Side chain replacements in a minibinder against a Dawidia HTH domain-containing protein

The chemical problem at this site is that greasy and charged groups sit side by side. The target, an HTH domain-containing protein from Dawidia (possibly just one domain of it), presents phenylalanine, leucine and methionine among lysines, an arginine and polar backbone. A binder has to cover the nonpolar surface without leaving polar groups stripped of water and unpaired.

Target sequence: MNFTEQLKRLKRVDYYIHTGTGTADFIASKMGISRRTFFNDLQKLRDMGAEIDFDKSRKCYRYGNNFTLR

Starting binder, 88 residues: SRRRREAERELRRAIRRAEKEEKKLPPELREEYRTAIREAREIMAEPTPESRKQDIGFLRWGIRELKANSGDQPLLVEVYELALRALQ

Every structure and outcome here is computed, so the verdicts reflect predictions rather than measured affinities.

The binder starts with helices 2 and 3 against target F3, L7 and M48, and with polar contacts to target T4 and the loop from F67 to R70. Each variant is made from the best design so far, and all replacements are in the binder.

G57H puts a side chain on a helix 3 glycine that only grazes target D47 and M48. Predicted affinity decreases. The histidine rests against M48, while binder W61 loses contact with target K44, so the added ring may crowd the tryptophan.

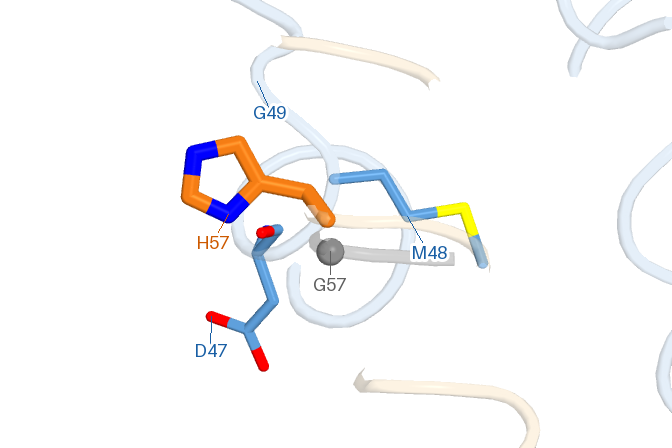
G57H beside target D47, M48 and G49, with the old residue in gray, the new one in orange and target residues in blue. Dashes in these pictures mark polar contacts in a single prediction; the description keeps to bonds found in a majority of the models.

I43P replaces a helix 2 isoleucine that lies against target R70. This is predicted to weaken binding. Proline still reaches R70, but binder E31 and T35 no longer pack against target T4, and T35 loses its hydrogen bond there. Proline lacks a backbone NH and probably distorts the helix carrying them.

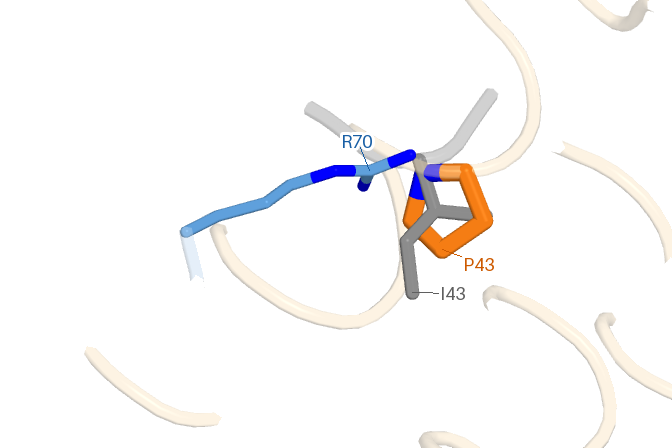
I43P next to target R70.

F58M changes the helix 3 ring that covers target L7 and M48. The variant is inferior by the score. Methionine touches target F3 and L7 but leaves M48, which suggests that a flexible chain fills this space less well than a broad ring.

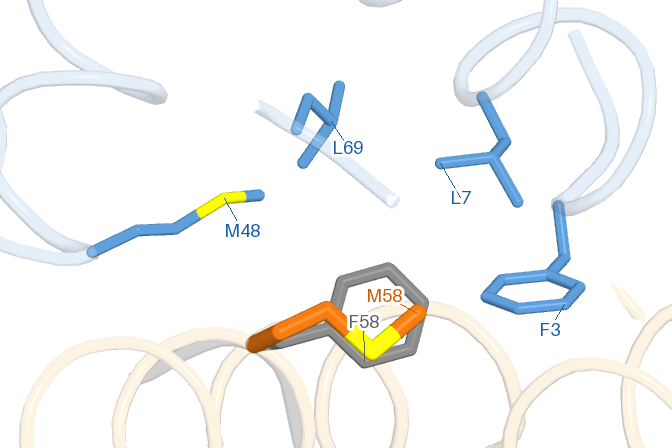
F58M among target F3, L7, M48 and L69.

E31D and K53R come together. Binder E31, in helix 2, touches target T4 and pairs with target K8, while K53, in helix 3, skims target M48 and G49. Predicted affinity is about the same. D31 loses the salt bridge but gains a backbone hydrogen bond to T4, possibly an even trade, and R53 stays peripheral. Neither is kept.

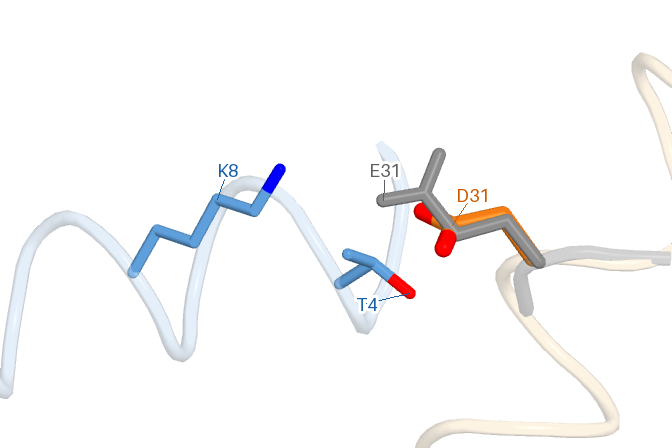
E31D near target T4 and K8.

F58L with W61V alters two helix 3 aromatics. F58 covers target L7 and M48, and W61 spans target F3, Q6, L7, L10, K44 and M48. Predicted affinity decreases sharply. Leucine keeps the partners of F58 and adds F3, but valine reaches only F3. Losing the wide indole surface is a likely cause, although the two replacements are not separated.

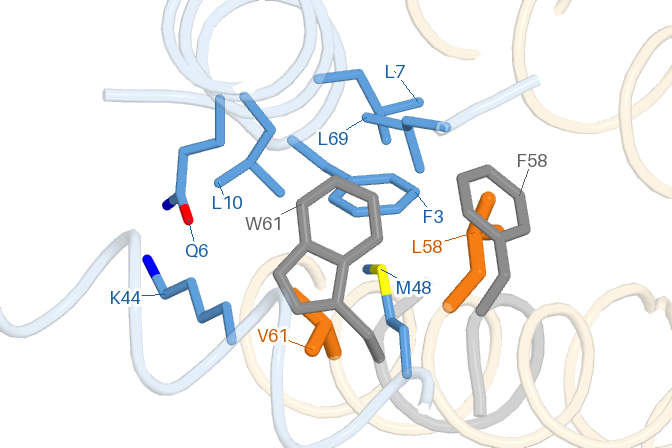
W61V and F58L with target F3, Q6, L7, L10, K44, M48 and L69.

D55N neutralizes a helix 3 aspartate that forms a salt bridge with target R70. The prediction hardly moves, and the starting design stays. Asparagine makes little contact, but binder E39 now pairs with R70 and may compensate.

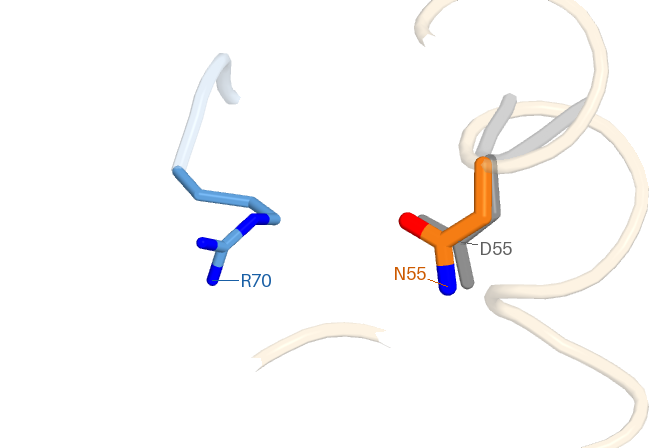
D55N beside target R70.

A36V and F58R change a helix 2 alanine against target F3 and the ring over target L7 and M48. The pair is predicted to destabilize the complex greatly. Valine scarcely meets F3, arginine keeps only M48, and binder E32 and T35 lose hydrogen bonds to target F3 and T4. A charge in the nonpolar patch could be responsible, as could crowding by valine.

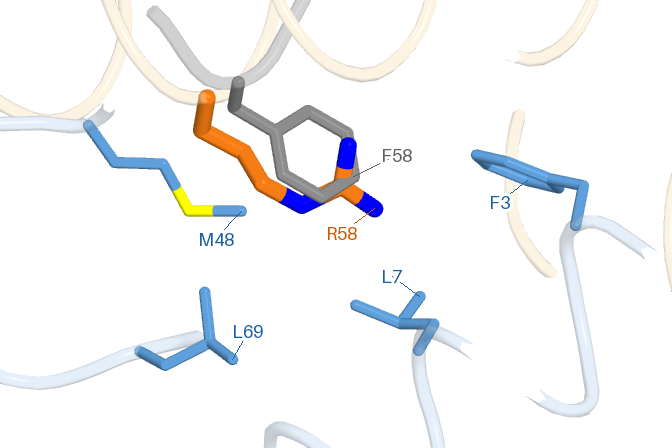
F58R among target F3, L7, M48 and L69.

E32D shortens a helix 2 glutamate that touches target N2 and F3 and hydrogen bonds to the F3 backbone. Predicted affinity increases, making this the best design so far. Aspartate keeps those contacts and adds hydrogen bonds to the backbone and side chain of target T4, while binder E31 gains a backbone hydrogen bond to T4. The first turn of a helix has unpaired NH groups, and the shorter acid seems well placed to cap them on the target.

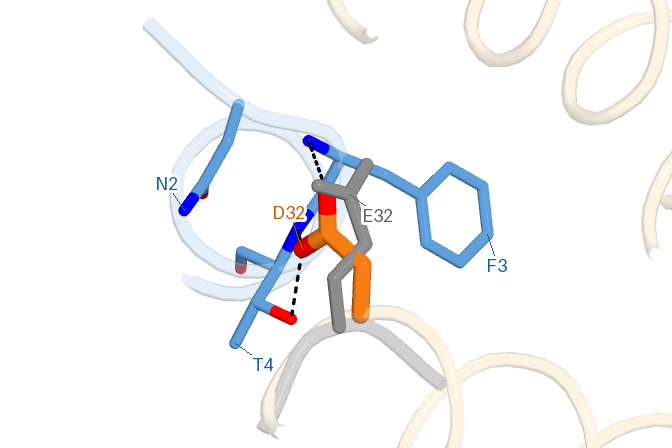
E32D with target N2, F3 and T4.

Y80F removes the hydroxyl from a helix 4 tyrosine that leans on target F3. The variant is level by the score and is not kept. Phenylalanine still meets F3, so the hydroxyl appears to contribute little.

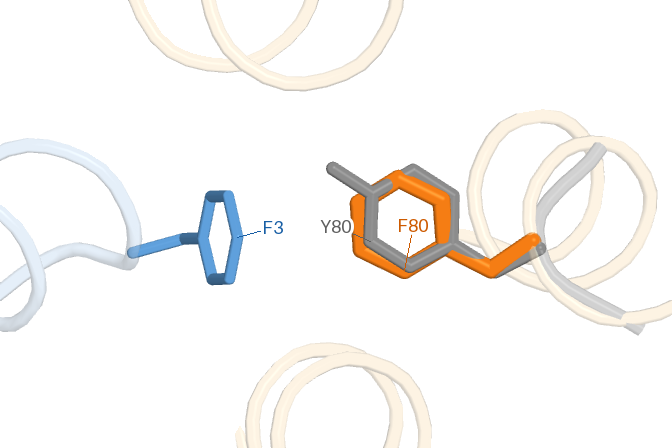
Y80F next to target F3.

D32E with N69D lengthens the acid bonded to target F3 and T4 and charges a loop residue at the fringe of target M1 and N2. Binding is predicted to weaken. Glutamate retains the aspartate's contacts, but binder E31 loses its backbone bond to T4, and D69 remains marginal. This fits a preference for the shorter acid, though N69D may share the blame.

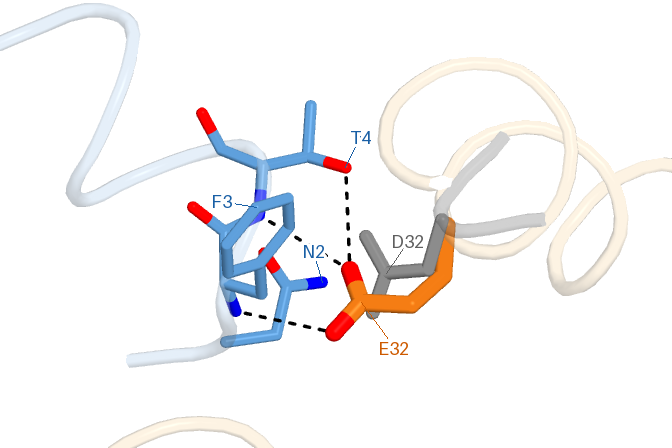
D32E with target N2, F3 and T4.

E42K and E65V replace two glutamates, one in helix 2 just brushing target R70 and one in helix 3 against target F3 and Q6. The variant is superior by the score, and both replacements join E32D in the best design so far. K42 lies along R70 and hydrogen bonds to its backbone, despite the nearby positive charge of target K11. Binder E46 and S51 gain contacts with R70, while binder E39 loses its salt bridge to K11. V65 keeps the same partners. A better hold on R70 and a nonpolar neighbor for F3 are both plausible reasons.

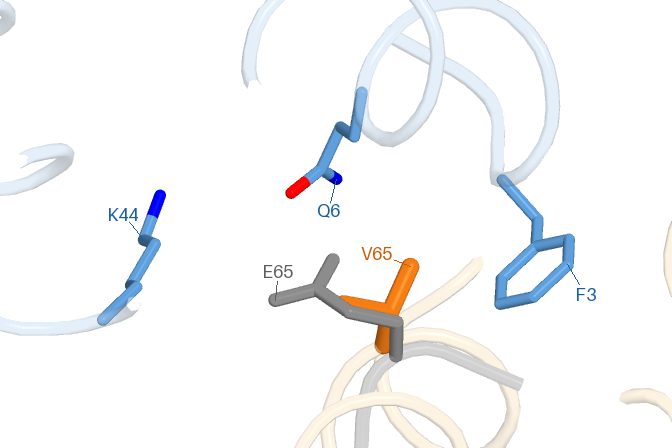
E65V near target F3, Q6 and K44.

S51D and K53N change helix 3 residues that touch target R70 and G49, respectively. Predicted affinity holds steady, and neither is carried forward. D51 adds a salt bridge to R70, but N53 leaves G49 and binder E46 loses its backbone bond to R70, so the changes may cancel.

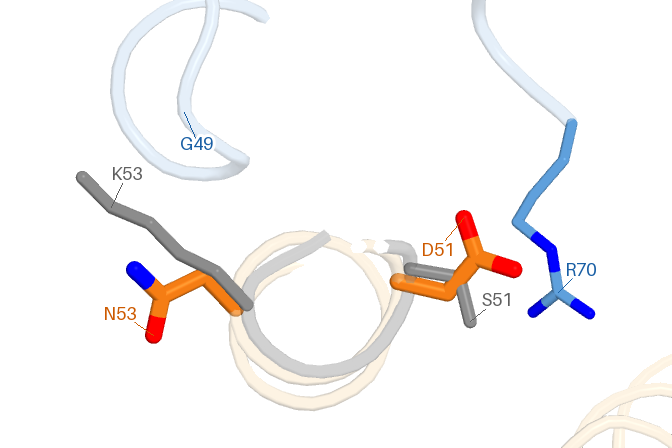
S51D and K53N with target G49 and R70.

T35S and Y80E alter two neighbors of target F3, of which T35, in helix 2, also touches and hydrogen bonds to target T4. The score shows no clear difference, so the pair is left behind. Serine preserves the F3 contact and the hydrogen bond, while E80 has no lasting contact. The ring at binder position 80 thus looks dispensable.

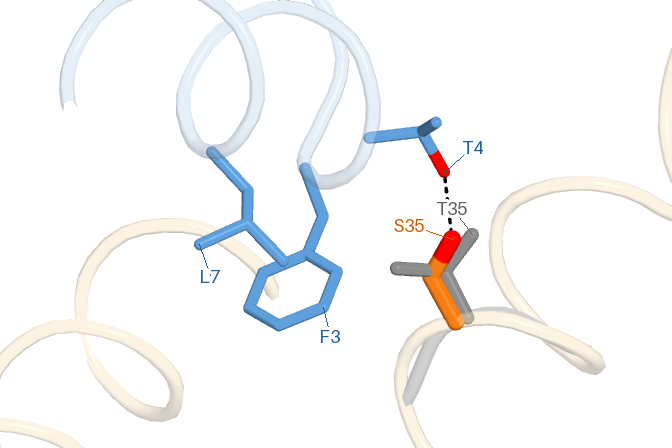
T35S beside target F3, T4 and L7.

E46W and G62F replace a loop glutamate, tied to target R70 by a salt bridge and a backbone hydrogen bond, and a helix 3 glycine that grazes target F3. Predicted affinity decreases steeply. W46 keeps only the backbone bond, F62 presses on F3, and binder E31 loses its polar links to target T4 and K8. A ring where glycine leaves little room may shift the binder, but either replacement could contribute.

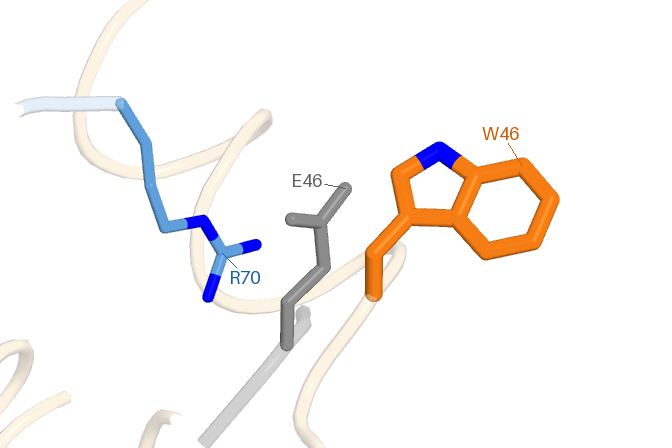
E46W next to target R70.

Q54L comes with Y80F, beside target F3. Binder Q54, in helix 3, lies against target F67, L69 and R70 and hydrogen bonds to the backbone of target T68 and R70. The combination is predicted to destabilize the complex. Leucine still touches F67 and R70 but cannot make those bonds. Since Y80F alone changes little, the missing amide is the likelier cause.

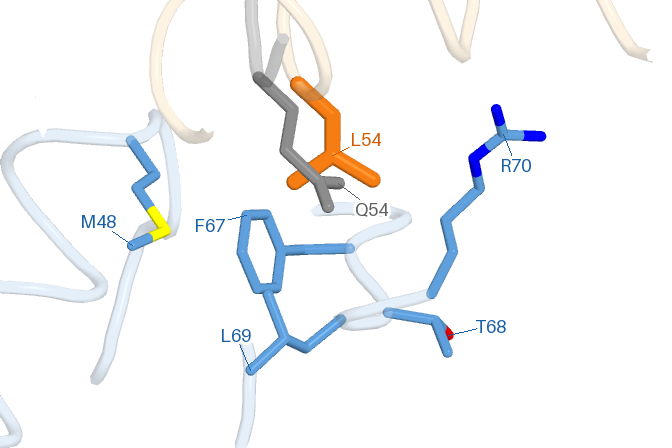
Q54L with target M48, F67, T68, L69 and R70.

I43Q and D55E change an isoleucine that now only skims target R70 and the aspartate paired with that arginine. This variant is inferior by the score. Q43 stays marginal, E55 has no stable partner, and binder E46 and S51 also let go of R70. The whole arrangement around the arginine seems disturbed, by one replacement or both.

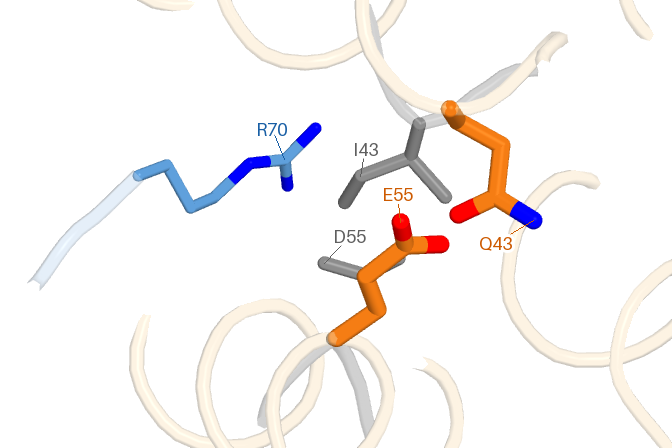
D55E and I43Q near target R70.

D55G with Y80F removes the same aspartate from target R70, along with the tyrosine hydroxyl near target F3. Predicted binding is essentially unchanged, and neither is adopted. F80 still meets F3, but binder positions 55 and 46 both lose their salt bridges to R70. The contacts do not explain why this is tolerated, though exposed ion pairs often contribute little.

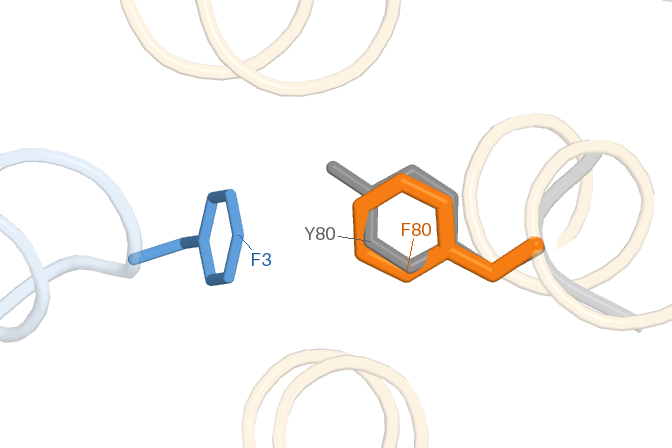
Y80F beside target F3.

D32E and Q54S alter the residues that hydrogen bond to the target backbone at F3 and T4 and at T68 and R70, respectively. Predicted affinity decreases. E32 keeps its bonds to the backbone but loses the one to the T4 side chain, and serine touches only target F67. Serine is probably too short to bond to the loop, though the longer acid may cost something too.

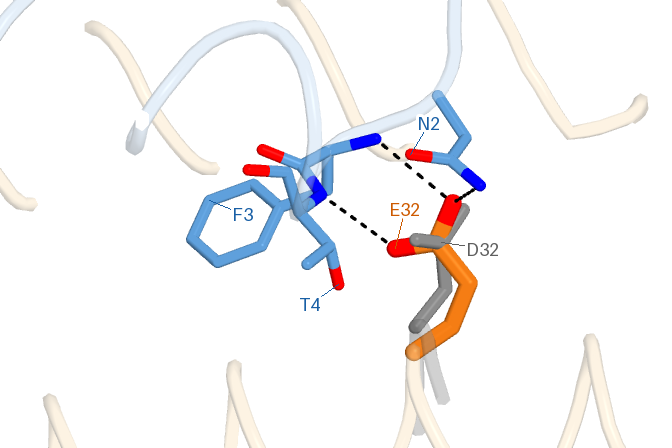
D32E near target N2, F3 and T4.

Q54R replaces the glutamine that lies along the target loop and bonds to its backbone at T68 and R70. The variant is about equal by the score and is not retained. Arginine keeps the T68 bond and adds a backbone-to-backbone bond with target M48, which may offset its proximity to the like charge of R70. Leucine and serine both lack the T68 bond, hinting that it matters.

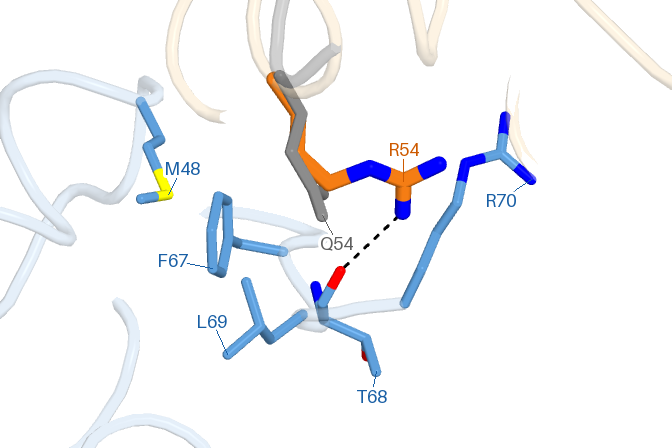
Q54R with target M48, F67, T68, L69 and R70.

The best design overall carries E32D, E42K and E65V. It is far superior to the start by the score, and its interface is predicted with confidence.

Final sequence: SRRRREAERELRRAIRRAEKEEKKLPPELREDYRTAIREARKIMAEPTPESRKQDIGFLRWGIRVLKANSGDQPLLVEVYELALRALQ

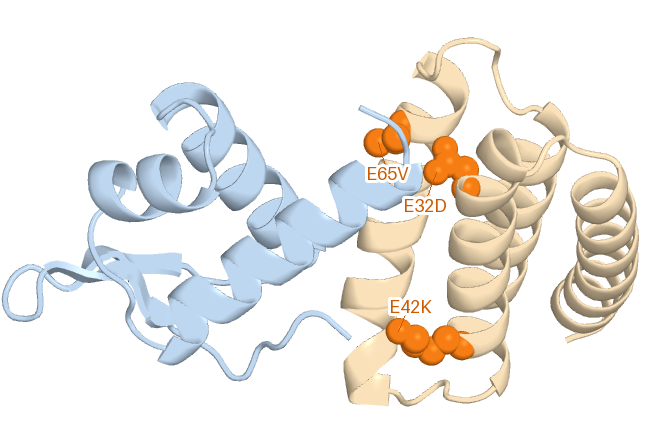
The final complex, with the target in pale blue, the binder in pale orange and side chains that differ from the start as orange spheres.

The predictions favor a binder with large aromatics at positions 58 and 61, covering target F3, L7, L10 and M48. They also favor polar side chains that reach the target's backbone: aspartate at binder position 32 for target F3 and T4, and a long hydrogen bond donor, glutamine or arginine, at 54 for target T68. Lysine at 42 and valine at 65 are favored as a pair. Binder position 80 is permissive, and individual salt bridges to target K8 and R70 appear expendable.

What the predictions disfavor in the binder is proline at 43 in helix 2, bulky rings in place of glycines 57 and 62, smaller or charged substitutes for the central aromatics, and side chains at 54 that cannot bond to the target loop. Several of these warnings come from paired replacements, so they apply most firmly to the combinations tried.